Side-chain replacements in a nanobody designed against a predicted Vibrio hydrolase

The target was a predicted hydrolase from Vibrio, possibly a single domain of the full protein. The site comprised helical surfaces, neighbouring strands and an adjoining loop.

Target sequence: MVKRPANFHGGTMHKAILFDWGDTLMIDDKTQQGKMRYWDKIQLVNGASETLRKLSSVYPLYVATGAGDSTIKDIHAAFARAEIDVFIKGYFNRQNIPFLKGSSDFYLAISSALGVKPQELCMIGDSLEKDIIPAKQAGLSAIWLNHHRHTPPPQIVAITQLQALENLLL

Starting nanobody (VHH, 117 residues): EVQLVESGGGLVQPGGSLTLSCAASGFTISNHMMAWYRQAPGKKRELVAYILRDGSTKYMKSVKGRFTISRDNAKNSVYLQMNSLRAEDTAVYYCAALSFAYAGNYWGQGTLVTVSS

The predicted pose of the binder on its target:
Amino acid sequence: MVKRPANFHGGTMHKAILFDWGDTLMIDDKTQQGKMRYWDKIQLVNGASETLRKLSSVYPLYVATGAGDSTIKDIHAAFARAEIDVFIKGYFNRQNIPFLKGSSDFYLAISSALGVKPQELCMIGDSLEKDIIPAKQAGLSAIWLNHHRHTPPPQIVAITQLQALENLLL
Amino acid sequence: EVQLVESGGGLVQPGGSLTLSCAASGFTISNHMMAWYRQAPGKKRELVAYILRDGSTKYMKSVKGRFTISRDNAKNSVYLQMNSLRAEDTAVYYCAALSFAYAGNYWGQGTLVTVSS
Repeated sequence: MVKRPANFHGGTMHKAILFDWGDTLMIDDKTQQGKMRYWDKIQLVNGASETLRKLSSVYPLYVATGAGDSTIKDIHAAFARAEIDVFIKGYFNRQNIPFLKGSSDFYLAISSALGVKPQELCMIGDSLEKDIIPAKQAGLSAIWLNHHRHTPPPQIVAITQLQALENLLL
Repeated sequence: EVQLVESGGGLVQPGGSLTLSCAASGFTISNHMMAWYRQAPGKKRELVAYILRDGSTKYMKSVKGRFTISRDNAKNSVYLQMNSLRAEDTAVYYCAALSFAYAGNYWGQGTLVTVSS
């Protein structure tokens, strides 16, 4: 399964954990239209609720998303419908971080907003291009949620299920 | 009570300069990213410039090189120096303290800048 790289720092070295939204915590159902808070059915990615509960007892948890149509209030409402809002300390999107999520500047601005060093943050997401590579370029730790079990690129920490985060971060 | 109060708006000719000020009370700006937004009649509010806690800045393309955002944490204030003003800069300018909490950003009530011959 997942091996801890020699240069990965977990446990108490991180001061906060960032999660992507779509296909990381909640299923991005392409058959639904409009804002997720108004969807007929909201579904969690397998293991999301339990993983958030366990990690939130040790770390402040935040959402970092590129979603353009949803305000912070909309995102919070979607999380509340899924009963996982209680684990989230705050939400970052274009409303409060004026950079594109696929840029390292997005993650540096979050580091500044939280008052922590980039090395003290860990980004968790399913997109190499938008979540993992830009976060690593900014100096964050990053863990790729590799749903489809593709071969990870060199130097990329990958998991196939959210529950594996317990082994890496606790 | 949290307040952001903008001042320094007014009527100015094209090519002129204006300095906007934003005084904060009820909280310390040193812990926030601060920004200026503007809203022209009939348009959406848009970001003009922002300044991070460490003093790093970013600007929208149409104002880069003409506008300068700065902060003075000791005076709990943020400024926007606007040079080489153009008619399209006419708008109500809002100071904001950006927040990632559910309650949202803090906003001032705005100050009007009119650029007209």

All structures and binding outcomes were computational estimates, and none was measured. Residues were numbered sequentially along each chain, not by an antibody scheme. Each step altered the best binder so far, termed the reference, and was compared with it.

In the starting model, the binder's CDR1 and CDR2 loops met the target helix bearing Asp105, Ser112 and Ala113, along with the target loop at Ile97, Pro98 and Phe99. CDR3 ran past target Asn96 to the strand at Tyr91 and a second helix at His76.

In step 1, Arg53→Thr with Phe100→Ser gave a predicted loss. Arg53 in CDR2 had hydrogen-bonded to target Ser112 and Ala113, while Phe100 in CDR3 had rested against target Tyr62, Phe92, Ala113 and Leu114. The variant could not be placed reliably on the target. Two small polar residues probably covered too little of these surfaces, although their separate effects were unknown.

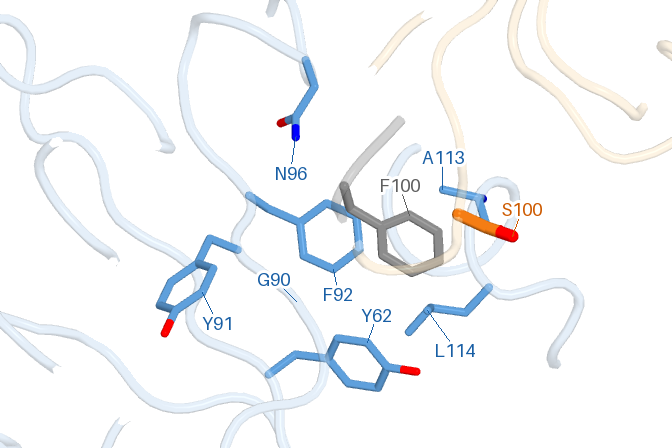
Phe100→Ser overlaid on the reference pose, with the old side chain gray, the new one orange and target residues, including Tyr62, Phe92 and Leu114, blue. Only one of the repeated predictions is pictured each time, with dashes for its possible hydrogen bonds; some don't hold up in repeat predictions, and the text doesn't count them.

Step 2 combined Met33→Trp, Asp54→Asn and Phe100→Val and was predicted to be deleterious. Met33 in CDR1 had lain against target Ile97 and Ala113, whereas binder Asp54 had only grazed target Ser112. No dependable complex emerged. Tryptophan may have crowded the helix, or valine may have fitted poorly where the phenyl ring had been.

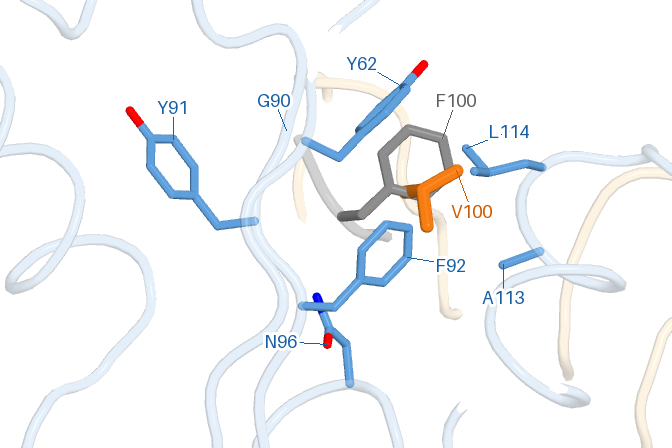
Phe100→Val overlaid on the reference pose, near target Tyr62, Tyr91 and Phe92.

With Tyr50→Met and Leu98→Gln in step 3, the nanobody was less likely to bind, by the model. Both original residues had touched the target loop, Tyr50 at Pro98 and Phe99, and Leu98 at Asn96. The new contacts were uncertain. Aromatic rings stack well on proline and phenylalanine, and a flexible methionine may have been a poor substitute.

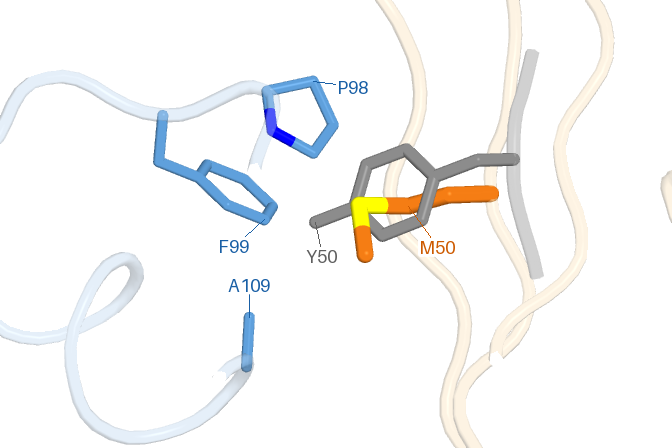
Tyr50→Met beside target Pro98, Phe99 and Ala109.

In step 4, Met33→Asn gave a large predicted gain. Methionine's nonpolar contacts with target Ile97 and Ala113 gave way to hydrogen bonds with target Ser112 and the backbone of Ala109. A short amide apparently suited this part of the helix because it could pair with polar groups that methionine had left unengaged. The gain belonged to this replacement alone, and the variant became the reference.

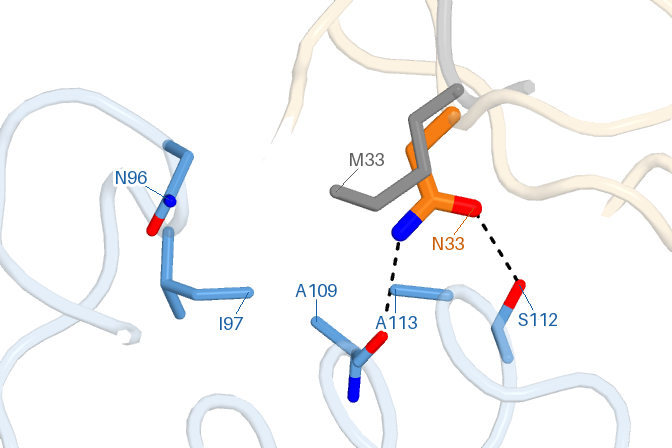
Met33→Asn among target Ile97, Ala109, Ser112 and Ala113.

Tyr50→Asp with Leu98→Ile, in step 5, produced a large predicted loss. In the reference, binder Tyr50 covered target Pro98, Phe99 and Ala109, and binder Leu98 still met target Asn96. The variant had no well-defined binding position. A carboxylate facing that nonpolar patch was a plausible cause, though the altered branching of isoleucine could have contributed.

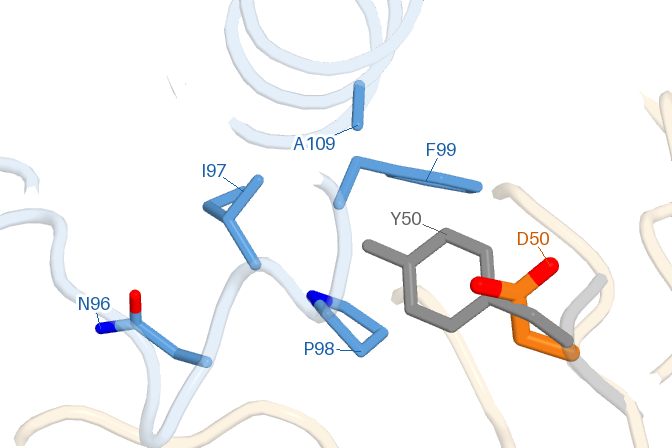
Tyr50→Asp overlaid on the reference pose, near target Pro98, Phe99 and Ala109.

Step 6 introduced His32→Tyr, Asp54→Asn and Ser99→Thr, which together were predicted to be strongly deleterious. Neither residue at binder position 32 made a consistent contact, position 54 still brushed target Ser112, and position 99 kept its backbone hydrogen bond to target Asn96. Elsewhere, binder Tyr102 lost contact with target Lys73. These small differences did not explain the size of the loss.

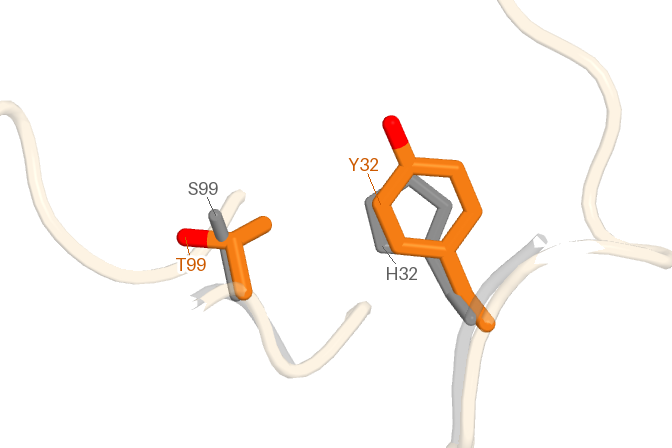
The binder replacements Ser99→Thr and His32→Tyr, with no target residue near enough to be drawn.

In step 7, Lys58→Tyr made binding less likely, by the model. The CDR2 lysine had leaned on target Phe99 and formed a salt bridge with target Asp105. Tyrosine preserved only the Phe99 contact, suggesting that the positive charge was useful here.

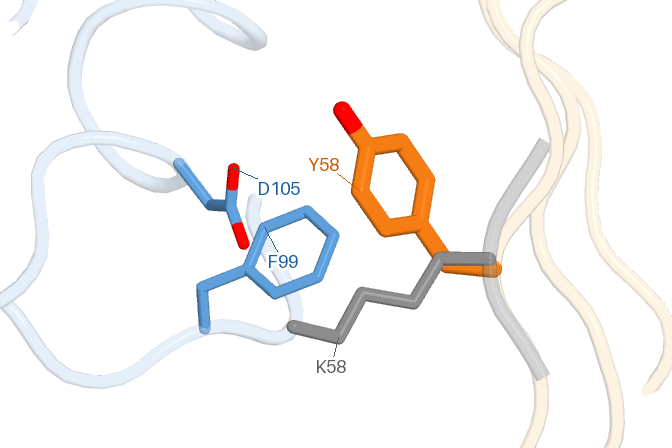
Lys58→Tyr beside target Phe99 and Asp105.

Step 8 paired Tyr50→Val with Leu52→Asn, for a large predicted loss. Leu52 had sat against target Ala109 and Ser112, next to the patch covered by binder Tyr50. The model found no convincing arrangement for the variant. Shrinking one side chain and making the other polar probably eroded the hydrophobic face of CDR2.

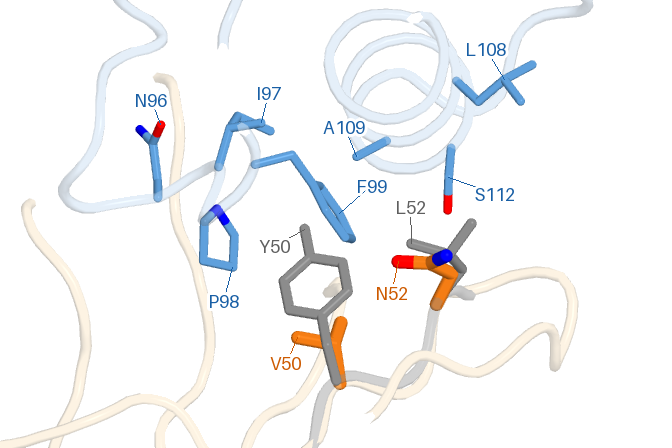
Tyr50→Val and Leu52→Asn overlaid on the reference pose, near target Pro98, Phe99, Ala109 and Ser112.

In step 9, Phe100→Pro with Tyr102→Pro was predicted to be beneficial. Pro100 gave up the contacts with target Tyr62, Ala113 and Leu114, but added one with Gly90 and retained both the Phe92 contact and the backbone-to-backbone hydrogen bond with Tyr91. Binder Pro102 stayed against target His76 without reaching Lys73. Proline restricts the backbone, so the pair may have held CDR3 in a shape suited to the target strand. Their contributions were not separated, and both entered the reference.

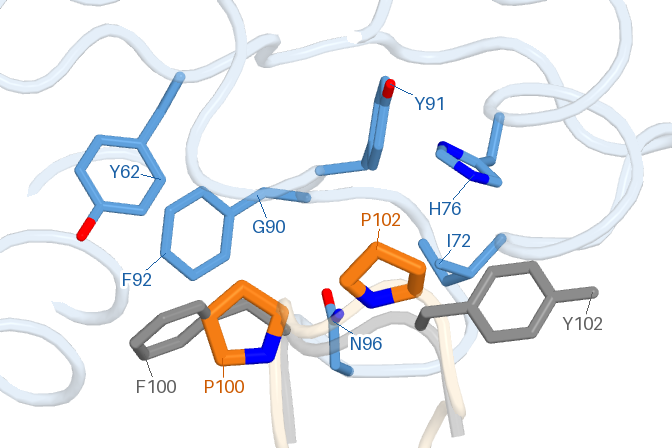
Phe100→Pro and Tyr102→Pro near target His76, Gly90, Tyr91 and Phe92.

Asn33→Leu, Ser99→Tyr and Pro100→Ile, in step 10, left the nanobody much less likely to bind, by the model. No trustworthy new contacts could be assigned. Leucine's side chain could not reproduce the hydrogen bonds from Asn33 to target Ala109 and Ser112, a likely cost given step 4. The bulkier CDR3 residues may also have disturbed the backbone bonds to target Asn96 and Tyr91.

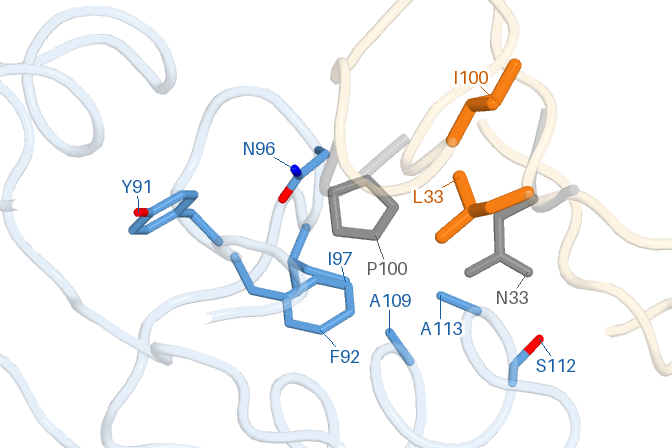
Pro100→Ile and Asn33→Leu overlaid on the reference pose, near target Tyr91, Phe92, Ala109 and Ser112.

Step 11 comprised Tyr50→Phe, Arg53→Tyr and Asn105→His and brought a large predicted loss. Tyr50 had covered target Pro98, Phe99 and Ala109, Arg53 had engaged target Ser112 and Ala113, and Asn105 in CDR3 had hydrogen-bonded to the backbone of target Gln95. The variant's placement was unresolved. Removal of the hydroxyl, the arginine side chain or the amide could each have mattered.

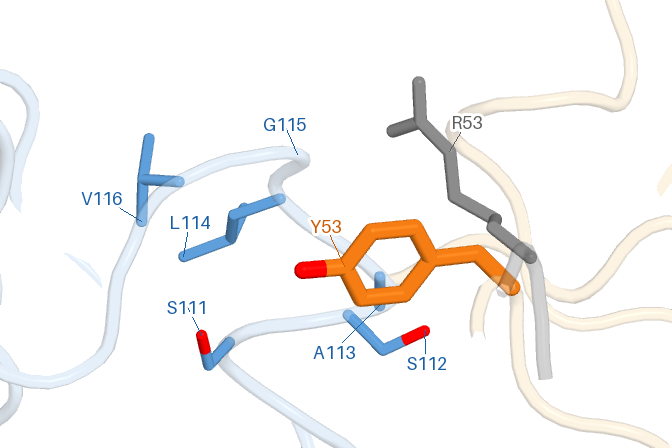
Arg53→Tyr beside target Ser112, Ala113, Leu114 and Gly115.

In step 12, Leu52→Phe was predicted to be about neutral. The ring retained leucine's contacts with target Ala109 and Ser112 and extended to target Phe99. There appeared to be room for a larger hydrophobic residue, but the added contact gave no clear advantage, and the reference kept leucine.

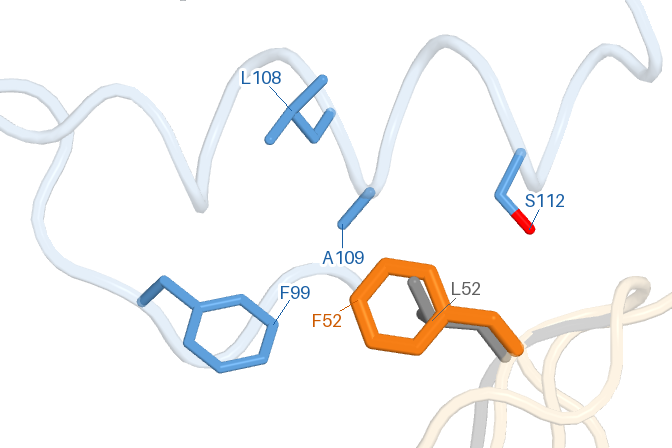
Leu52→Phe among target Phe99, Leu108, Ala109 and Ser112.

Step 13, Pro100→Gln with Pro102→Asn, was predicted to be strongly deleterious. The prolines had rested on target Gly90, Phe92 and His76, and without them no reliable complex was obtained. Flexible polar residues may have sacrificed both loop rigidity and nonpolar contact, consistent with step 9.

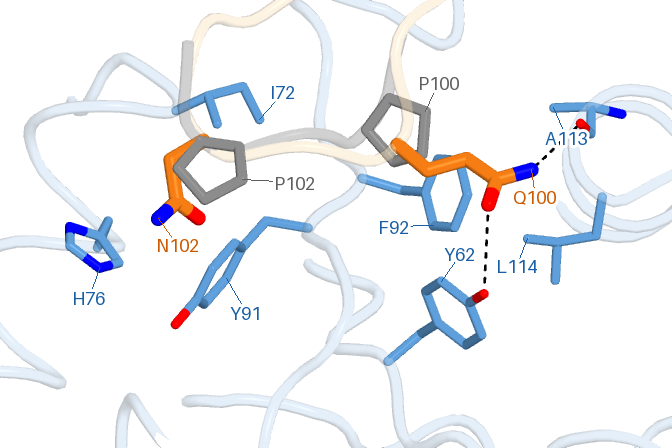
Pro100→Gln and Pro102→Asn near target Tyr62, His76, Tyr91 and Phe92.

In step 14, Leu52→Phe, Thr57→Ala and Ser99→Thr made the nanobody more likely to bind, by the model. Phe52 reached target Phe99 and Leu108 in addition to Ala109 and Ser112. Binder position 57 had no persistent contact before or after, and binder Thr99 kept the backbone bond to target Asn96. Broader hydrophobic contact may have helped, but Phe52 alone had been neutral and Thr99 had been part of the loss in step 6, so the gain could be assigned only to the combination. All three were carried into the reference.

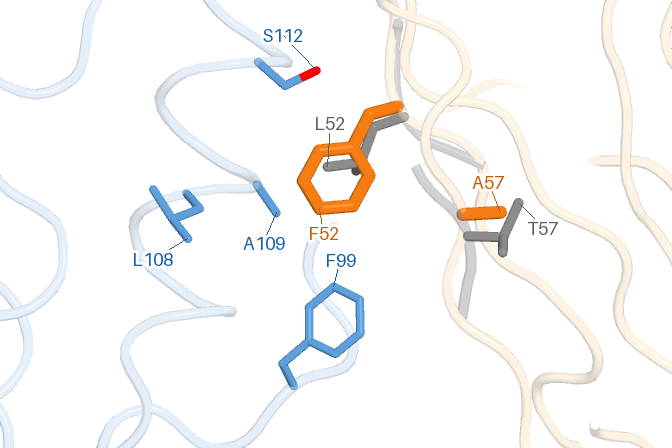
Leu52→Phe and Thr57→Ala with target Phe99, Leu108, Ala109 and Ser112.

Thr99→Leu with Ala101→Ile, in step 15, gave a large predicted loss. Binder Leu99 maintained the backbone bond to target Asn96, and position 101 only skimmed target Ile72 with either side chain. In CDR2, Tyr50 gained a contact with target Ala109 while Phe52 lost its contact with target Phe99. The added bulk may have shifted the binder, but the contacts offered no clear explanation.

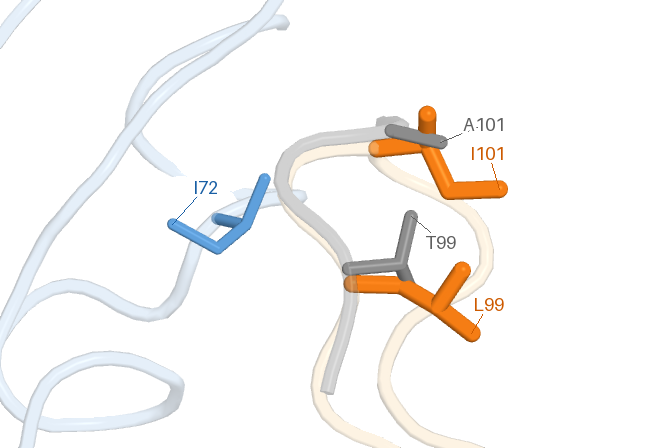
Thr99→Leu and Ala101→Ile with target Ile72.

The best design was that of step 14, carrying Met33→Asn, Leu52→Phe, Thr57→Ala, Ser99→Thr, Phe100→Pro and Tyr102→Pro. Its interface was modelled with confidence, and it represented a large predicted gain over the start.

Final sequence: EVQLVESGGGLVQPGGSLTLSCAASGFTISNHNMAWYRQAPGKKRELVAYIFRDGSAKYMKSVKGRFTISRDNAKNSVYLQMNSLRAEDTAVYYCAALTPAPAGNYWGQGTLVTVSS

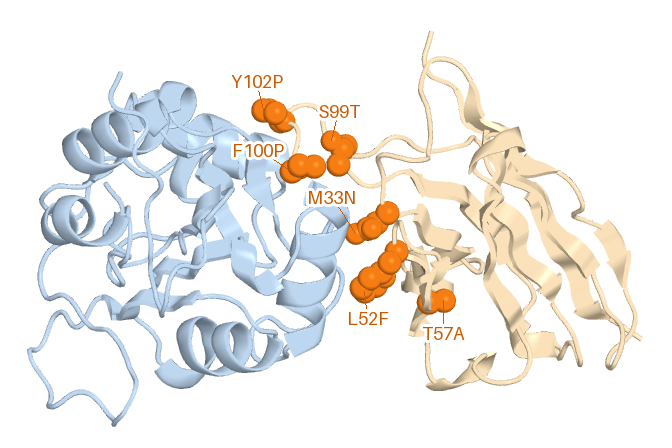
The final complex, with the target pale blue, the binder pale orange and side chains that differ from the start as orange spheres.

Along the target helix, the predictions favored a short hydrogen-bonding amide at binder position 33, facing target Ala109 and Ser112, and a positive charge at position 58, facing target Asp105. Between the helix and the loop they favored a hydrophobic CDR2 surface, with Tyr50 over target Pro98 and Phe99 and leucine or phenylalanine at position 52. In the final model, Tyr50 also hydrogen-bonded to the backbone of target Asn96. Binder Tyr50, Arg53, Leu98 and Asn105 appeared worth retaining, although each was replaced only alongside other residues.

In CDR3, the predictions favored prolines at positions 100 and 102, against the target strand and His76, and small residues at 99 and 101, with the backbone bonds to target Tyr91 and Asn96 intact. They disfavored removing the charge at binder position 58 and, on evidence largely from combined replacements, nonpolar bulk at 33, nonaromatic residues at 50, large side chains at 99 and 101, and flexible polar ones at 100 and 102.